Substitutions in a nanobody designed against a LuxR family transcriptional regulator

The target was a LuxR family transcriptional regulator from Rhodospirillales.

Target sequence: MHQNAAVAASPSGPVAPPPPPRLTPRERQCLSLLGQGLLNKAIAHELGIARVTVDVHIASARRRLGARTREQALVKALRLDLIEVP

Starting nanobody, numbered sequentially rather than by an antibody scheme: DVQLVESGGGLVNPGGSLRLSCAASGRSFSTSIMGWFRQAPGKEREFVVAIDPSGDTADAVSLEGRFTISRDNAKNTVYLQINSLRPEDTAVYYCASLVPVDPDDPDGDDYEEYWGQGTLVTVSS

All structures and binding outcomes described here were computational predictions, not measurements.

1. The starting nanobody served as the first template, and design 1 changed L to I at position 98, in CDR3. L98 rested against D55, V56 and A59 on a target helix. The substitution was predicted to be damaging and was not kept. The variant could not be placed reliably on the target. Isoleucine is as hydrophobic as leucine but branches closer to the backbone, so side-chain shape probably mattered at this site.

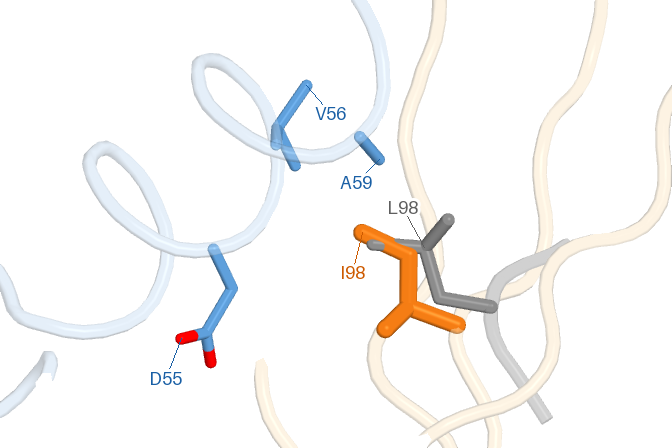
L to I at position 98 beside target D55, V56 and A59, with the old side chain in gray, the new one in orange and target residues in blue. Only one of the repeated predictions is pictured each time, with dashes for its possible hydrogen bonds; the text follows the consensus of the predictions, so the two can differ.

2. Design 2 combined three CDR3 substitutions: G to Y at position 108, D to Q at position 109 and E to L at position 113. G108 had made a backbone hydrogen bond to target R51. D109 had bonded to the backbone of target N40 and formed salt bridges with R51 and R70, while lying near the like-charged D55. E113 had touched target A59 and paired with R62. The combination was predicted to be advantageous and became the template. Y108 found no lasting partner, Q109 made a backbone hydrogen bond to target R70, and L113 lay against A59 and S60 with a backbone hydrogen bond to R63. Binder D110 gained a hydrogen bond to the backbone of target R70, and binder E112 took over the salt bridge with R62. Relief of charge repulsion and these new bonds may have outweighed the lost contacts, but no single substitution could be credited.

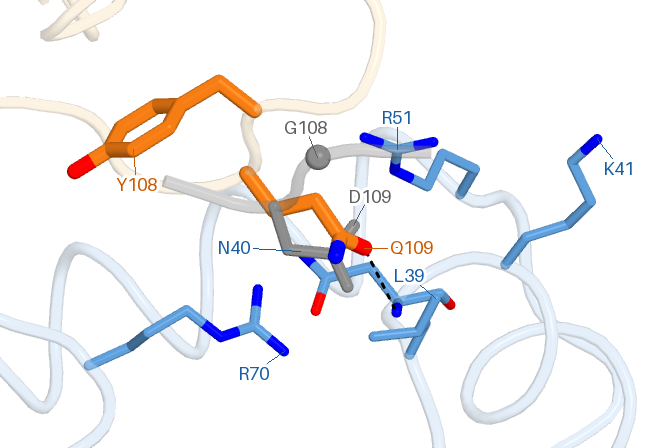
D to Q at position 109 and G to Y at position 108, with target L39, N40, K41, R51 and R70.

3. Design 3 changed D to F at position 110. Besides bonding to the backbone of target R70, D110 sat against T69 and R70, close to the negatively charged E71. The change was predicted to be severely damaging, and the template was retained. No dependable binding arrangement emerged. Phenylalanine removed the like charge, but it probably cost more by putting a bulky ring where a small hydrogen-bond acceptor had fitted.

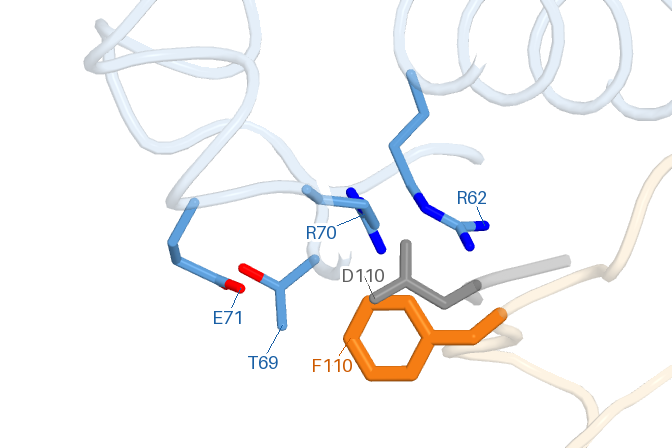
D to F at position 110, with target R62, T69, R70 and E71.

4. Design 4 changed D to N at position 110, replacing the aspartate beside target T69, R70 and E71 with a neutral amide of similar size. This was predicted to be damaging, so D110 stayed. N110 still touched target R70 but lacked the bond to its backbone. The nanobody shifted, and its L113 came away from target A59 and S60. The carboxylate therefore seemed to help anchor the loop despite the nearby E71.

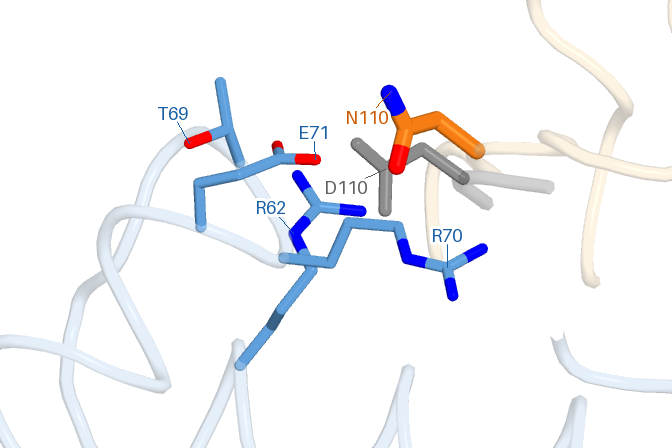
D to N at position 110, with target R62, T69, R70 and E71.

5. Design 5 introduced I to F at position 33, V to D at position 101 and Y to W at position 114. I33, in CDR1, had leaned on target V52 and D55, while the CDR3 residues V101 and Y114 had only grazed R62 and R63, respectively. Predicted to be damaging, the set was discarded. F33 kept only the V52 contact, and neither D101 nor W114 engaged the target consistently. Binder A50 and L98 gained some packing, but the framework residues E44, R45 and F47 lost contacts with target R22, R64 and V56, respectively. A disturbed framework fit may explain the result, although the responsible substitution was not isolated.

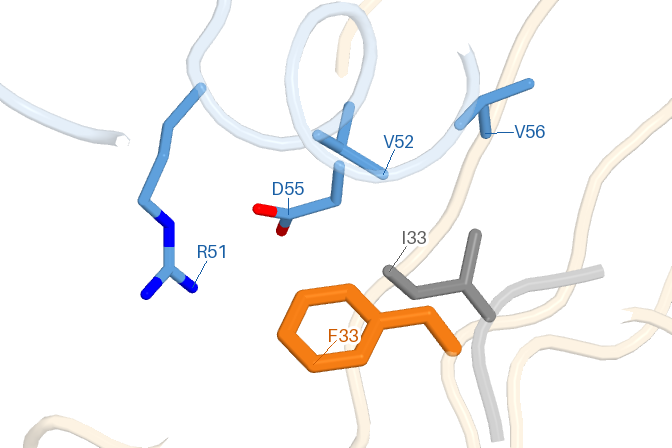
I to F at position 33, with target R51, V52, D55 and V56.

6. Design 6 carried A to T at position 58, Q to D at position 109 and L to E at position 113. A58, in CDR2, had lightly touched target A50, V52 and T53. Q109 had bonded to target R70, and L113 had contacted A59, S60 and R63. Together the substitutions were predicted to be damaging, and they were dropped. The nanobody adopted a different orientation, with T58 against target A59 and R63, D109 making a backbone hydrogen bond to H57, and E113 against V52. Because the other two changes restored starting residues, crowding by threonine was a plausible but unproven cause.

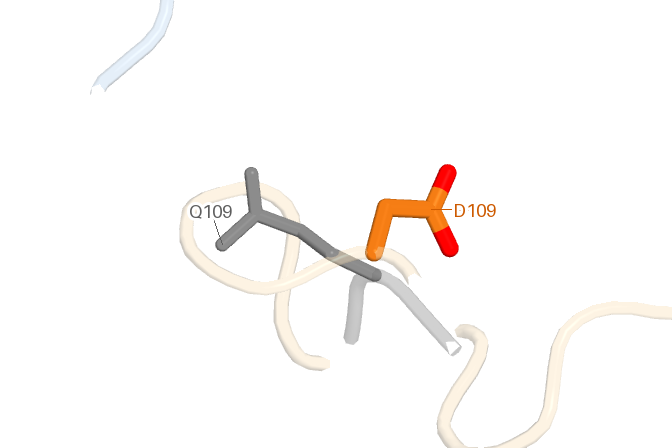
Q to D at position 109, with the template laid onto the variant's pose and no target residue near enough to draw.

7. Design 7 combined I to V at position 33, Q to R at position 109 and D to E at position 110. I33 had contacted target V52 and D55, and both Q109 and D110 had formed hydrogen bonds with R70. This variant was predicted to be highly damaging and left the template unchanged. It had no well-defined position on the target. Glutamate kept the charge but may have been too long for the backbone bond, and arginine may have been repelled by target R70. Neither effect could be separated from the shortening at position 33.

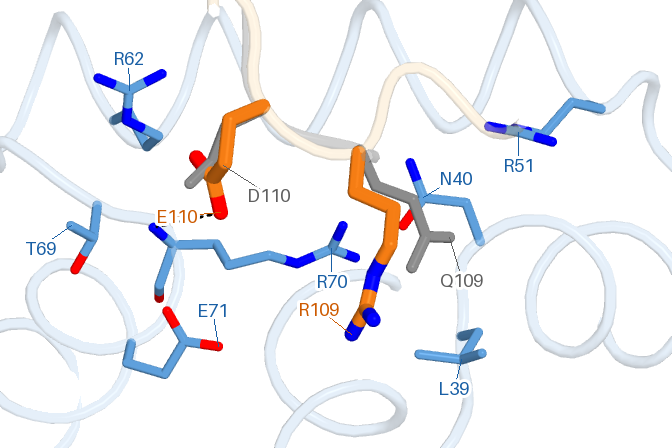
D to E at position 110 and Q to R at position 109, with target L39, N40, R51, R62, T69, R70 and E71.

8. Design 8 introduced I to F at position 33, D to R at position 110 and Y to S at position 111. I33 had adjoined target V52 and D55, and D110 had held T69 and R70. Y111 had lain against target D55 and made a backbone hydrogen bond to R62. The substitutions were predicted to be severely damaging and were not adopted. No credible complex was obtained. Possible causes included a long positive side chain placed between target R62 and R70 and the loss of the tyrosine ring.

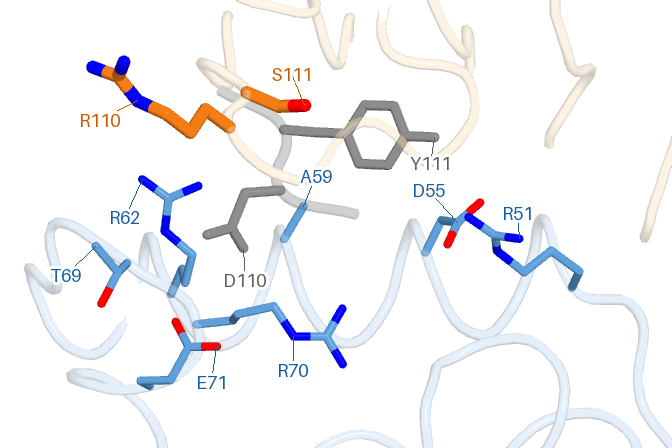
D to R at position 110 and Y to S at position 111, laid onto the template's pose near target D55, R62, T69, R70 and E71.

9. Design 9 changed D to L at position 52, L to F at position 98 and Y to L at position 111. D52, in CDR2, had contacted target V52, L98 had covered V56 and A59, and Y111 had engaged D55 and R62. The template was retained, as the set was predicted to be damaging. The nanobody docked differently, with F98 on target V52, T53 and V56, while L52 only brushed S60 and L111 scarcely reached T53 and H57. The more hydrophobic surface apparently fitted the original site less well, though the individual effects were unresolved.

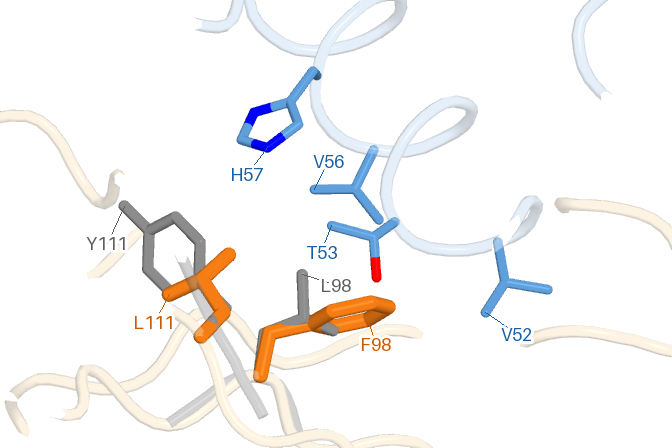
L to F at position 98 and Y to L at position 111, with the template laid onto the variant's pose beside target V52, T53, V56 and H57.

10. Design 10 carried L to H at position 98, Y to F at position 111 and L to K at position 113. The old residues had lined one target helix, with L98 at V56 and A59, Y111 at D55 and R62, and L113 at A59, S60 and R63. Their replacement was predicted to be strongly damaging and was not carried forward. The placement was too uncertain to assign new contacts. Polar histidine may have suited the nonpolar patch poorly, and lysine would have brought positive charge toward target R62 and R63.

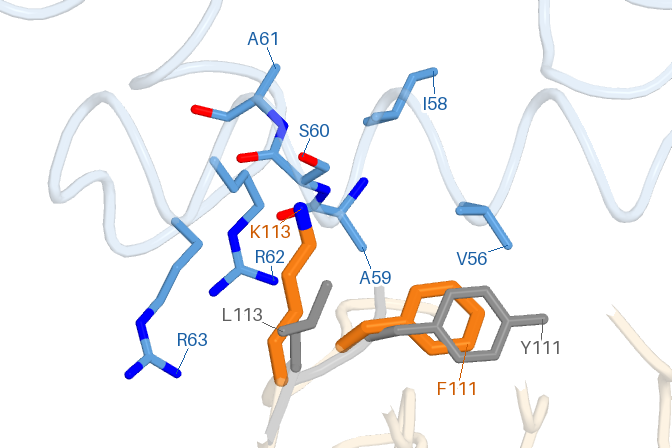
Y to F at position 111 and L to K at position 113, laid onto the template's pose near target V56, A59, S60, R62 and R63.

11. Design 11 changed A to G at position 58, where alanine had made only glancing contact with target A50, V52 and T53. The substitution was predicted to be strongly advantageous, and this design became the template. G58 touched the same residues just as lightly, so the contacts did not explain the gain. Removing the methyl group may have eased a tight approach or allowed a more favorable CDR2 backbone conformation.

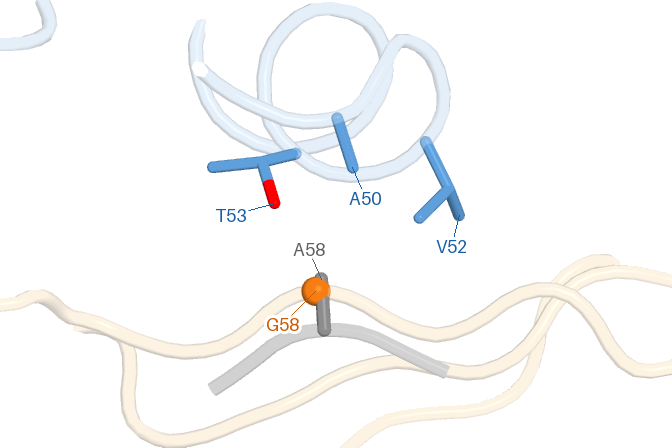
A to G at position 58, with target A50, V52 and T53.

12. Design 12 changed L to E at position 113, restoring the starting residue. L113 had rested on target A59 and S60 and made a backbone hydrogen bond to R63. Predicted to be advantageous, the substitution entered the template. E113 lay along target R63 and formed a salt bridge with it, while binder E112 lost its bridge to R62. An acidic side chain probably complemented this arginine-rich end of the helix. The result also suggested that design 2 had owed its gain to position 108, 109 or both, although the background had since changed.

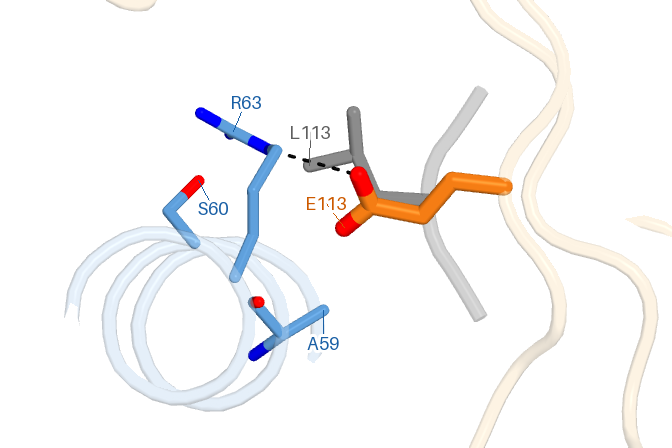
L to E at position 113, with target A59, S60 and R63.

13. Design 13 changed G to Q at position 58, which lay just within reach of target A50, V52 and T53. Glutamine was predicted to be severely damaging, and glycine was kept. The nanobody no longer had a reliable placement. Together with the advantage of glycine over alanine, this suggested that the position had little room for a side chain or depended on glycine's backbone freedom.

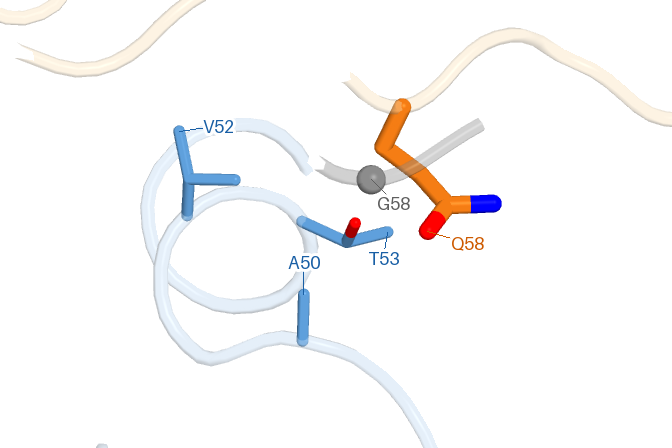
G to Q at position 58, with target A50, V52 and T53.

14. Design 14 combined D to R at position 56, E to D at position 112 and E to L at position 113. Binder D56, in CDR2, had skimmed target V52, E112 had lacked a stable partner, and E113 had paired with R63. The combination was predicted to be tolerated, with essentially no change, and the template stood. R56 remained peripheral, D112 formed a salt bridge with target R62, and L113 regained its earlier contacts with A59, S60 and R63. Binder F37 and Q109 gained contacts with target S60 and N40, whereas D110 and W115 lost those with T69 and R63. These exchanges, including one salt bridge for another, may have roughly cancelled.

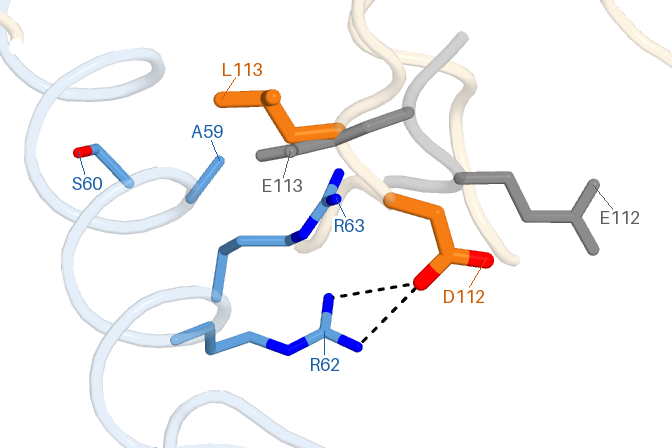
E to L at position 113 and E to D at position 112, with target A59, S60, R62 and R63.

15. Design 15 changed P to S at position 106, a CDR3 site in marginal contact with target R51. Serine was predicted to be tolerated, but offered no clear gain and was not adopted. S106 touched R51 equally faintly, suggesting that the interface depended little on the proline ring.

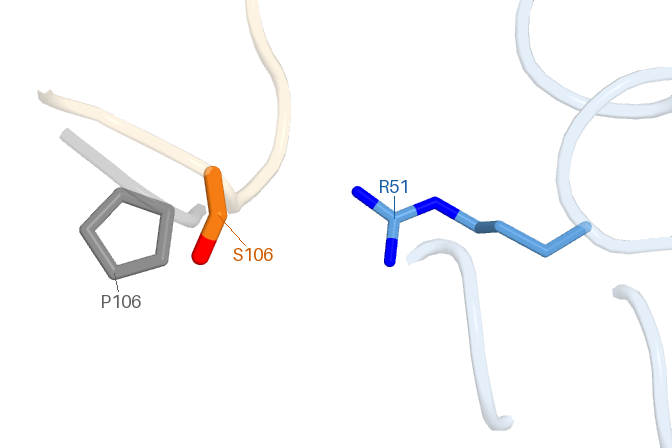
P to S at position 106, with target R51.

16. Design 16 changed E to D at position 112, where glutamate had no persistent contact with the target. The shorter acid was predicted to be tolerated, with a neutral effect that left the template in place. D112 also had no persistent contact. Its salt bridge in design 14 therefore probably depended on the accompanying substitutions, perhaps the neighboring leucine.

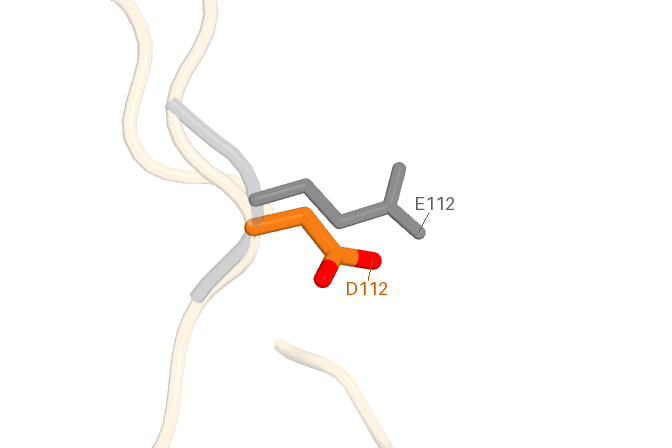
E to D at position 112, with no target residue near enough to draw.

Design 12 was the best overall and was predicted to be strongly advantageous relative to the starting nanobody. It carried A to G at position 58, G to Y at position 108 and D to Q at position 109.

Final sequence: DVQLVESGGGLVNPGGSLRLSCAASGRSFSTSIMGWFRQAPGKEREFVVAIDPSGDTGDAVSLEGRFTISRDNAKNTVYLQINSLRPEDTAVYYCASLVPVDPDDPDYQDYEEYWGQGTLVTVSS

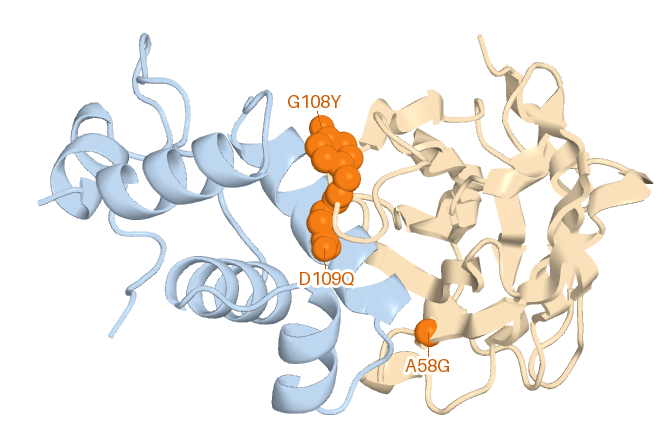
The whole final complex, with the target in pale blue, the binder in pale orange and the side chains that differ from the start as orange spheres.

The predictions favored a binder that covered the target helix from V52 to A59 with closely fitting, mostly hydrophobic side chains. Binder I33 and D52 met target V52, F37 and F47 met V56, L98 covered V56 and A59, and Y111 lay against D55. Around this patch, acidic residues matched the target's arginines: binder E44 paired with R64, E113 with R63, and D110 with R62. D110 also bonded to the backbone of target R70, and every design that replaced it fared worse. Glycine was preferred at position 58 despite making little contact, while Y108 and Q109 were supported only as part of a combination. Positions 106 and 112 accepted the small changes tried.

The predictions argued against isoleucine at position 98, a residue larger than glycine at position 58, and a neutral or bulky residue at position 110. Less directly, because the evidence came from combined substitutions, they also disfavored replacing I33 or Y111 and placing positive charge at positions 109, 110 or 113, opposite the target's arginines.